Client: The target is the ribosome-associated translation inhibitor RaiA from Psychrilyobacter: MRTIIRGRHLEVTEGIRNYAEKRFGKLETYFNNIDETEVVLKYEDKKVYGVEVIVNTKGNKYIAKTKGGELYAEIDRAKEKIKGVLTKEKKKIIDGKREEKIENE

The starting binder is a nanobody: QVQLVESGGGLVQAGASLRLSCAASGSISDGGFSMFGWYRQAPGKQRELVAAIVTSTGDTNYADSVKGRFTISRDRAKNMVYLQMNSLKPEDTAVYYCNFEAVIGRRSEQSWGQGTQVTVSS

Predicted starting complex, target first:
């Protein structure tokens, strides 16, 4: 898995990059076959920060977005949000396989 | 501005422990826009992040090379930041710097201490 941290209208320091990488580098724990995770850190004016997480798998793209007044808090919120999205999608795949198996019997 | 003064460095044997201290003074925000960090620089190498702690949440990050051996902590009442270094190795030999970073709009304001030498003999 490859994790890319980008800035948009925001300086991305080594401290910020390291913080984000450590949060998003564990997504493989929750969802297999992640090809790339891209995290875009944005300054949106008047002390509003945005975080957009894009997870690319072989067949799908998953997105979570947050915004608020504290950059590090928004990174944490975005990580929890994308974790929830991936967990829900993993469950649908498992449930879909179970239902397909039952129908074919 | 934030001023930082490190202390606690020294010469120790491999396997020993040291605790570095960083005294912080000035305008320190606990509003979630800032982070304290410990960096180190060995001779002929680039400065690298060792450990960091977010002021608002207390969440920590560590370099892989020190994970499980080093612990960053903060005493808000005393404006002190600590680095507990256990099971020290010769490769931990470096000048250790305390850093404070505050995100201001598009940019980060950084403050650096003068550094404290840690030498680990085999």
């Amino acid at each position: 898995m490859r994790t890319i941290i980008r800035g948009r209208h925001l300086e991305v320091t080594e401290g910020i990059r390291n913080y984000a990488e450590k949060r998003f580098g564990k997504l493989e724990t929750y969802f297999n076959n992640i090809d790339e995770t891209e995290v875009v850190l944005k300054y949106e004016d008047k002390k509003v920060y945005g975080v957009e997480v894009i997870v690319n798998t072989k067949g799908n793209k998953y997105i979570a977005k947050t915004k608020g007044g504290e950059l590090y808090a928004e990174i944490d919120r975005a990580k929890e949000k994308i974790k929830g999205v991936l967990t829900k999608e993993k469950k649908k795949i498992i449930d879909g396989k179970r239902e397909e198996k039952i129908e074919n019997e | 501005q934030v001023q930082l003064v490190e202390s606690g460095g020294g010469l120790v044997q491999a396997g020993a422990s040291l605790r570095l201290s960083c005294a912080a003074s000035g305008s320190i925000s606990d509003g979630g826009f800032s982070m304290f960090g410990w960096y180190r620089q060995a001779p002929g190498k680039q400065r690298e992040l060792v450990a960091a702690i977010v002021t608002s949440t207390g969440d920590t990050n560590y370099a892989d090379s020190v994970k499980g051996r080093f612990t960053i902590s903060r005493d808000r009442a005393k404006n002190m930041v600590y680095l507990q270094m256990n099971s020290l190795k010769p490769e931990d030999t470096a000048v250790y710097y305390c850093n404070f970073e505050a995100v201001i709009g598009r940019r980060s304001e950084q403050s650096w201490g003068q550094g404290t030498q840690v030498t680990v003999s085999s």

Where do they meet?

Consultant: The target's site spans helical residues, including E14 to I16, Y19, K22, R23, L71 and Y72, strand residues Y43 and Y49, and loops around E11, T13 and E70. The binder uses its three CDR loops and some framework. Numbering is sequential along each chain, with no antibody scheme. All structures and binding effects here are computed, not measured. Each trial is compared with the reference, the best design so far.

Client: The first trial swaps the binder's S to A at position 34, in CDR1. What happens?

Consultant: Predicted affinity decreases. Either side chain only grazes the target's Y72, but binder L49 loses its backbone hydrogen bond to target E14, and binder N61 leaves target Y19. The serine may matter indirectly, by positioning its loop.

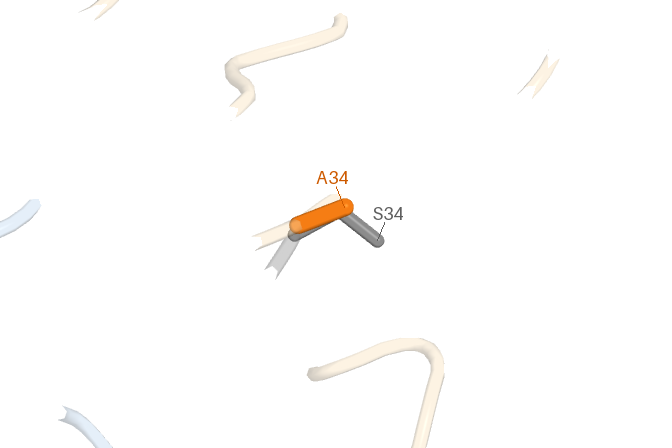
S to A at position 34, with no target residue close enough to draw; close-ups show old side chains gray, new ones orange and target residues blue. Each close-up shows one of several predicted models, with close polar atoms joined by dashes; the description keeps to bonds found in a majority of the models.

Client: And T to Q at position 60, in CDR2?

Consultant: Predicted affinity is essentially unchanged. Threonine hardly reaches the target's R23, and the longer glutamine does no more.

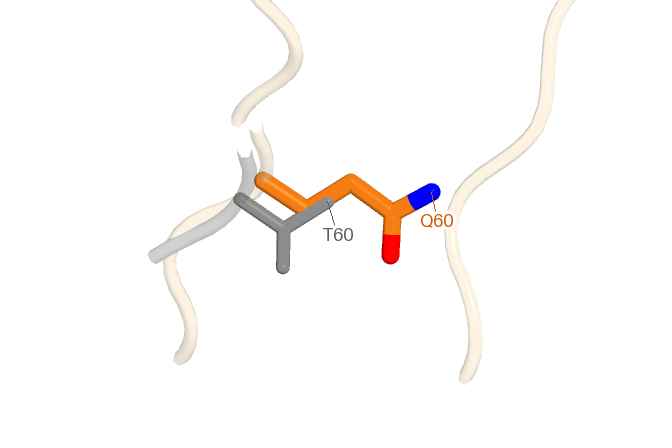
T to Q at position 60, with no target residue near enough to show.

Client: What about G to R at position 32, in CDR1, with S to D at position 108, in CDR3?

Consultant: The pair underperforms badly in silico, with no reliable binding pose. G32 lies lightly against the target's E70, L71 and Y72, and S108 hydrogen-bonds through backbone to target E11. Arginine might crowd the first spot, or aspartate repel E11, but their effects cannot be separated.

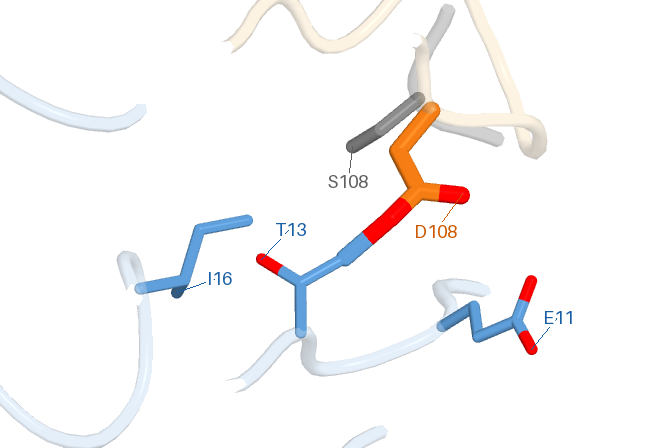
S to D at position 108, with target E11, T13 and I16.

Client: How does T to D at position 57, in CDR2, fare?

Consultant: The predicted effect is about neutral. Threonine has no stable contact, whereas aspartate forms a salt bridge with the target's R23 and both touches and hydrogen-bonds to Y72. However, binder N61 loses its hydrogen bond to R23 and its contact with Y19, so gains and losses may cancel.

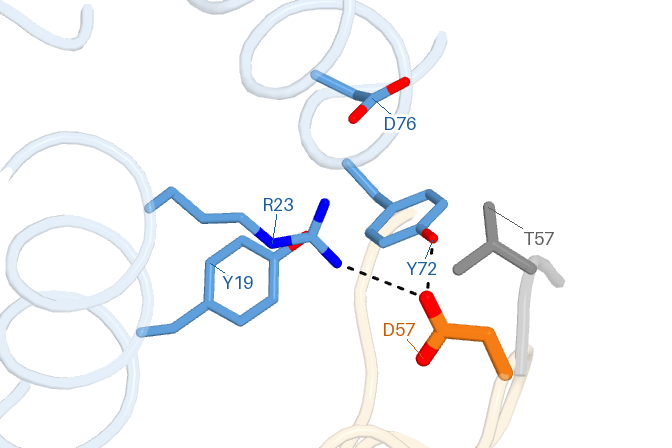
T to D at position 57, with target Y19, R23, Y72 and D76.

Client: Take D to F at position 59, in CDR2, with G to L at position 105, in CDR3.

Consultant: Predicted affinity decreases sharply, and the binder's placement becomes uncertain. The swaps remove a negative charge near the target's D76, which sounds helpful, but also replace a glycine whose backbone hydrogen-bonds to target Y49. This trial cannot assign the loss to either.

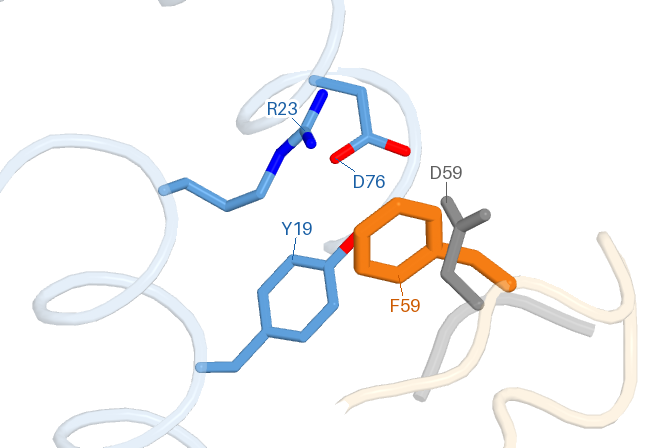
D to F at position 59, with target Y19, R23 and D76.

Client: What of S to F at position 34, plus Q to H at position 110, in CDR3?

Consultant: Together they are predicted to weaken binding, leaving no trustworthy pose. S34 only skims the target's Y72, and Q110 its T13, so the old contacts explain little.

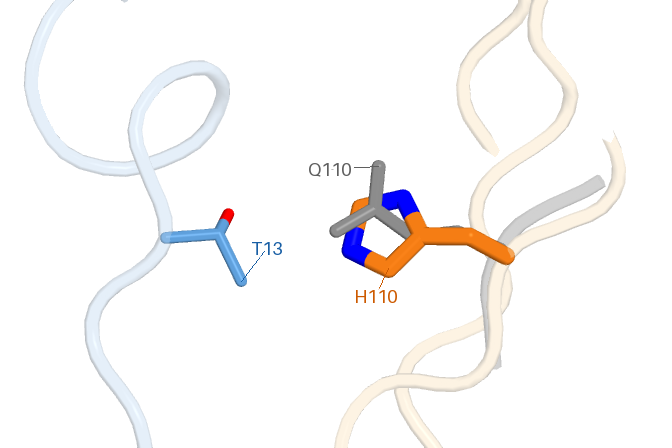
Q to H at position 110, with target T13.

Client: And F to H at position 33, in CDR1, with R to Y at position 106, in CDR3?

Consultant: In silico, they match the reference. Like phenylalanine, histidine rests against the target's Y49 and E70, and it hydrogen-bonds to the G69 backbone. Tyrosine loses arginine's contact with target H9 but keeps Y43 and the backbone pairing with E11, which needs no particular side chain.

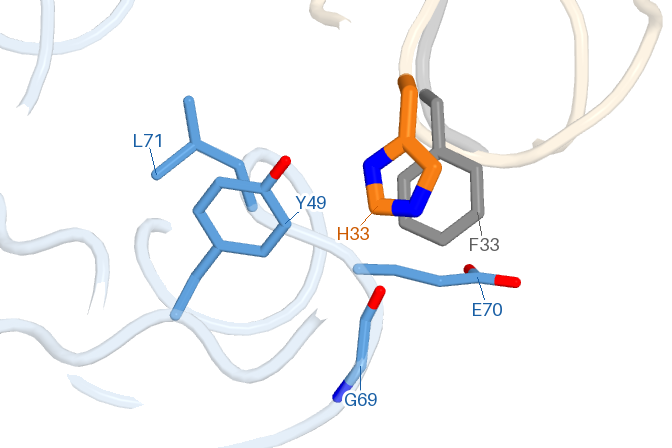
F to H at position 33, with target Y49, G69, E70 and L71.

Client: What does E to V at position 101, in CDR3, do?

Consultant: The predicted effect is negative, and the pose is no longer dependable. Glutamate lies against the target's T13 and hydrogen-bonds to it. Valine's side chain cannot accept that bond, which probably explains the loss.

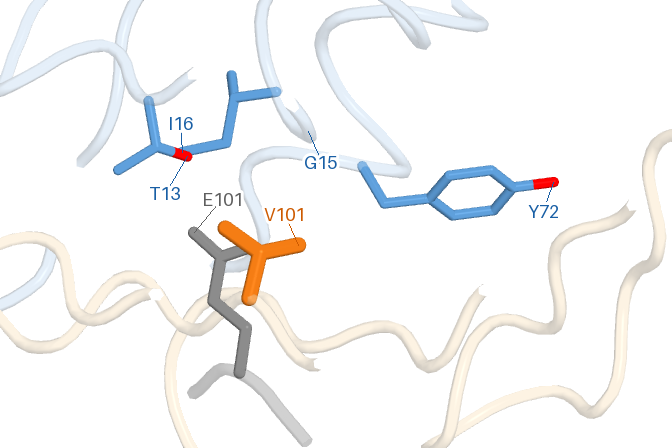
E to V at position 101, with target T13, G15, I16 and Y72.

Client: How about G to V at position 105?

Consultant: Predicted affinity decreases steeply, with no convincing pose. Glycine's backbone hydrogen-bonds to the target's Y49. A side chain here may crowd that tyrosine, or prevent a backbone shape that glycine adopts easily.

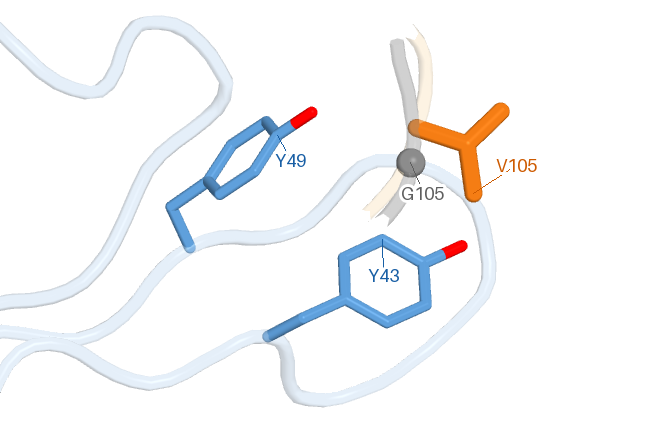
G to V at position 105, with target Y43 and Y49.

Client: And G to A at position 32?

Consultant: This swap is predicted to strengthen binding and becomes the reference. Where glycine only brushes the surface, alanine nestles against the target's Y49 and pairs backbone to backbone with L71. Binder F33 gains contacts with target Y19 and L71, and binder S56 hydrogen-bonds to Y72. The methyl group seems to help seat CDR1.

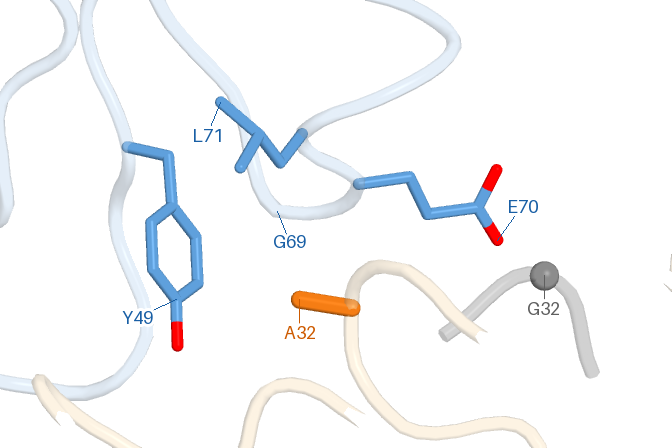
G to A at position 32, with the old binder laid onto the new pose beside target Y49, G69, E70 and L71.

Client: With A32 in place, what about V to L at position 103, in CDR3?

Consultant: Predicted affinity holds level, so valine stays. Leucine keeps valine's contact with the target's Y49 and adds L10 and L71. Perhaps offsetting this, binder N61 leaves Y19 and binder Y62 loses a backbone hydrogen bond to target K22.

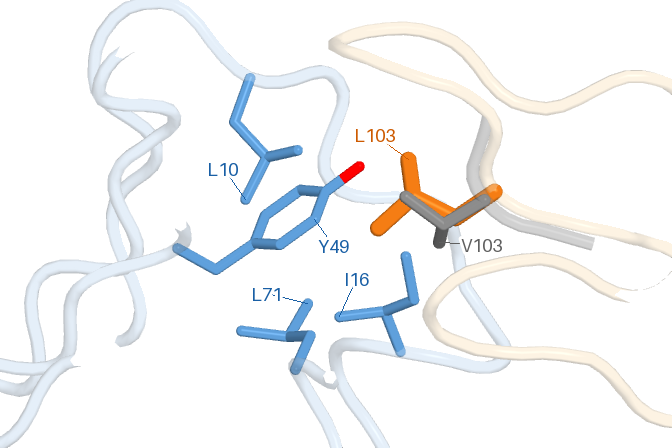
V to L at position 103, with target L10, I16, Y49 and L71.

Client: What comes of V to L at position 54 and S to A at position 56, both in CDR2?

Consultant: The pair outperforms in silico, and both swaps join the reference. V54 touches the target's Y19, while leucine spans Y19 and Y72. A56 stays against Y72 without serine's hydrogen bond. At target K22, a backbone hydrogen bond from binder T60 appears, while Y62's bond and D64's salt bridge go. Nonpolar cover plausibly suits these tyrosine rings, though neither swap can take the credit alone.

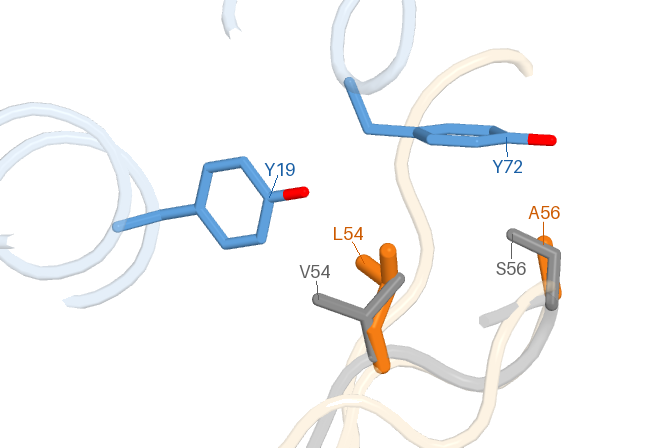
V to L at position 54 and S to A at position 56, with target Y19 and Y72.

Client: Now E to G at position 101, with G to V at position 105?

Consultant: The predicted effect is strongly negative, and no pose is credible. Glutamate's hydrogen bond to the target's T13 is removed, and the glycine that bonds to Y49 is replaced. The valine alone gave a similarly large predicted loss earlier, so it may suffice here.

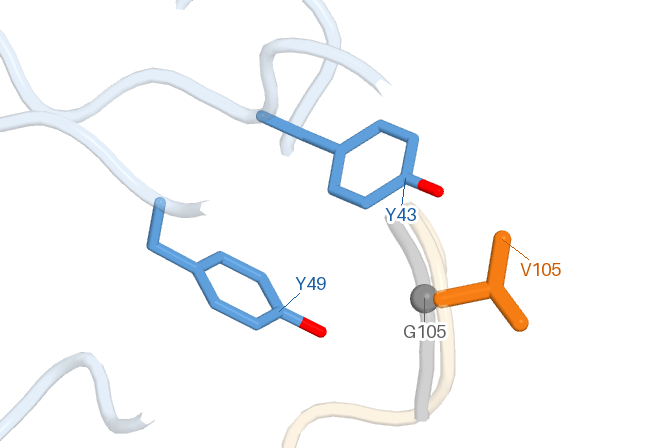
G to V at position 105, with target Y43 and Y49.

Client: And F to W at position 33, with G to V at position 105?

Consultant: Again the design underperforms heavily in silico, with its pose unresolved. F33 now sits among the target's I16, Y19, L71 and Y72, where tryptophan might be too large. But with valine also displacing the glycine at Y49, we learn little about tryptophan.

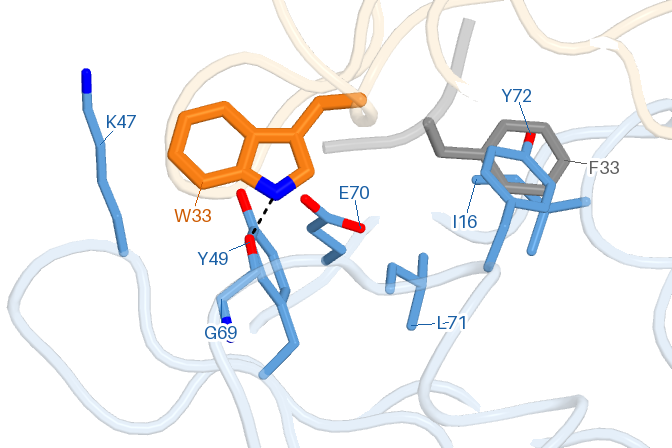
F to W at position 33, with target I16, K47, Y49, G69, E70, L71 and Y72.

Client: What about N to F at position 61, in CDR2?

Consultant: It is predicted to weaken binding. Asparagine touches the target's K22, and phenylalanine adds N18 and Y19. Binder Y62 and D64 regain their bonds to K22, but T60 loses its own, and D59 loses a salt bridge with target R23. The ring may cost more by shifting its neighbours than it gains.

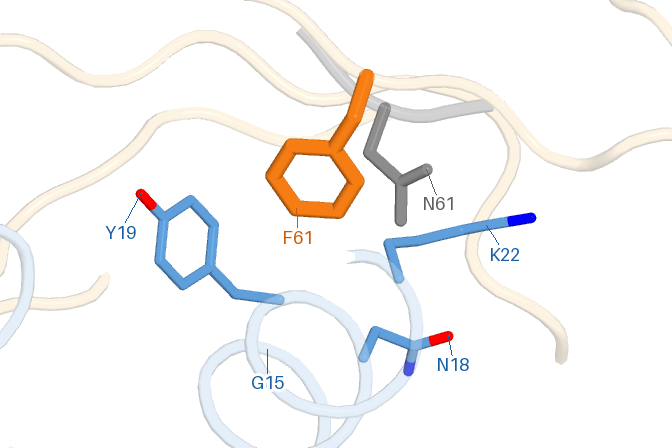
N to F at position 61, with target G15, N18, Y19 and K22.

Client: How does G to P at position 105 do?

Consultant: Predicted affinity decreases drastically, and the pose is unreliable. Proline restricts the backbone and has no amide hydrogen, so it probably cannot reproduce glycine's hydrogen-bonding arrangement at the target's Y49.

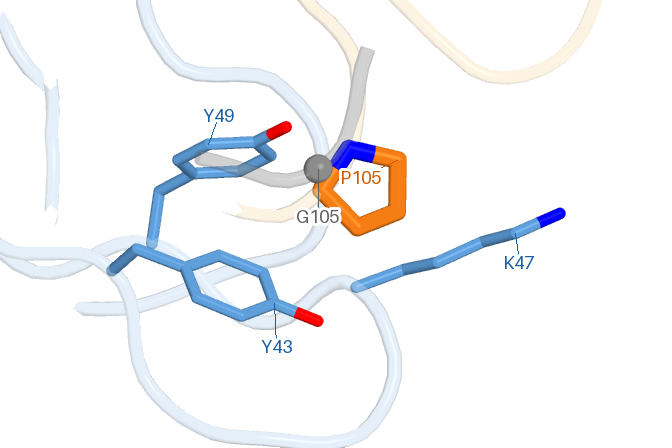
G to P at position 105, with target Y43, K47 and Y49.

Client: And A to Q at position 32?

Consultant: The predicted effect is large and negative. Alanine's contact with the target's Y49 and backbone pairing with L71 vanish, and glutamine finds no lasting partner. Binder F33 moves from target I16 and Y19 toward E70, and binder A56 leaves Y72.

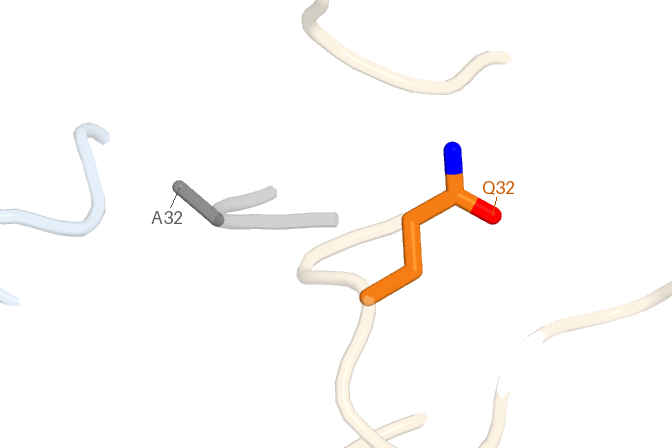
A to Q at position 32, with the old binder laid onto the new pose and no target residue close enough to draw.

Client: What about A to L at position 32?

Consultant: That underperforms by a wide margin in silico too. Leucine keeps none of alanine's contacts, and F33 and A56 slip as they do with glutamine. Since polar and nonpolar replacements behave alike, size is the likely problem.

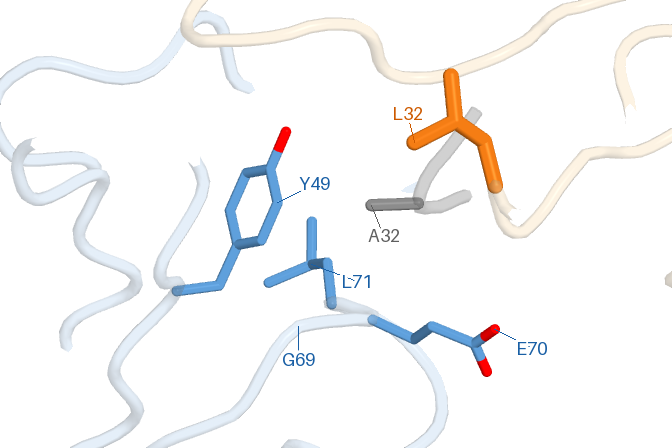
A to L at position 32, with target Y49, G69, E70 and L71.

Client: And V to L at position 103, on the current reference?

Consultant: Predicted affinity increases, and the swap is kept. Valine touches the target's I16 and Y49, while leucine reaches L10, Y49 and L71. Binder F33 trades L71 for G15. The same swap was neutral before L54 and A56 arrived, and this time the earlier CDR2 losses are absent, so its value appears to depend on context.

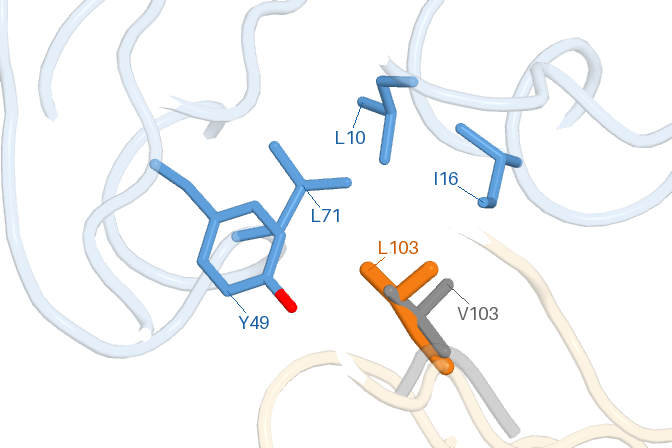
V to L at position 103, with target L10, I16, Y49 and L71.

Client: Which design is best overall?

Consultant: That last one, carrying A32, L54, A56 and L103. It far outperforms the start in silico, with a confidently predicted interface. Its sequence is: QVQLVESGGGLVQAGASLRLSCAASGSISDGAFSMFGWYRQAPGKQRELVAAILTATGDTNYADSVKGRFTISRDRAKNMVYLQMNSLKPEDTAVYYCNFEALIGRRSEQSWGQGTQVTVSS

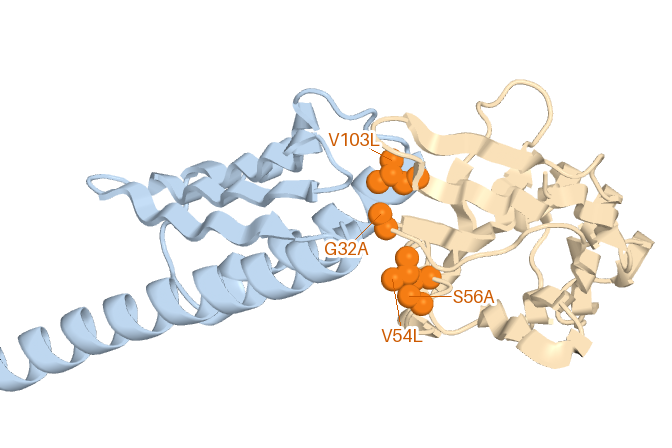
The final complex, with the target pale blue, the binder pale orange and side chains that differ from the start as orange spheres.

Client: So what does this target want from a binder?

Consultant: The predictions favor closely fitted nonpolar side chains over the target's tyrosines and nearby hydrophobic residues. On the binder, that means alanine at 32 against Y49, phenylalanine at 33 among I16, Y19 and Y72, leucine at 54 with alanine at 56 over Y19 and Y72, and, alongside those, leucine at 103 reaching L10, Y49 and L71.

They also favor keeping the polar anchors: binder E101 at target T13, G105 at Y49, and the backbone bonds from positions 106 and 108 to E11. Binder S34 and N61 are best left alone.

They disfavor anything larger than alanine at 32, any tested replacement for glycine at 105, valine at 101 and phenylalanine at 61. An added salt bridge or a broader contact brings no assured gain in predicted affinity, especially when neighbouring residues lose their partners.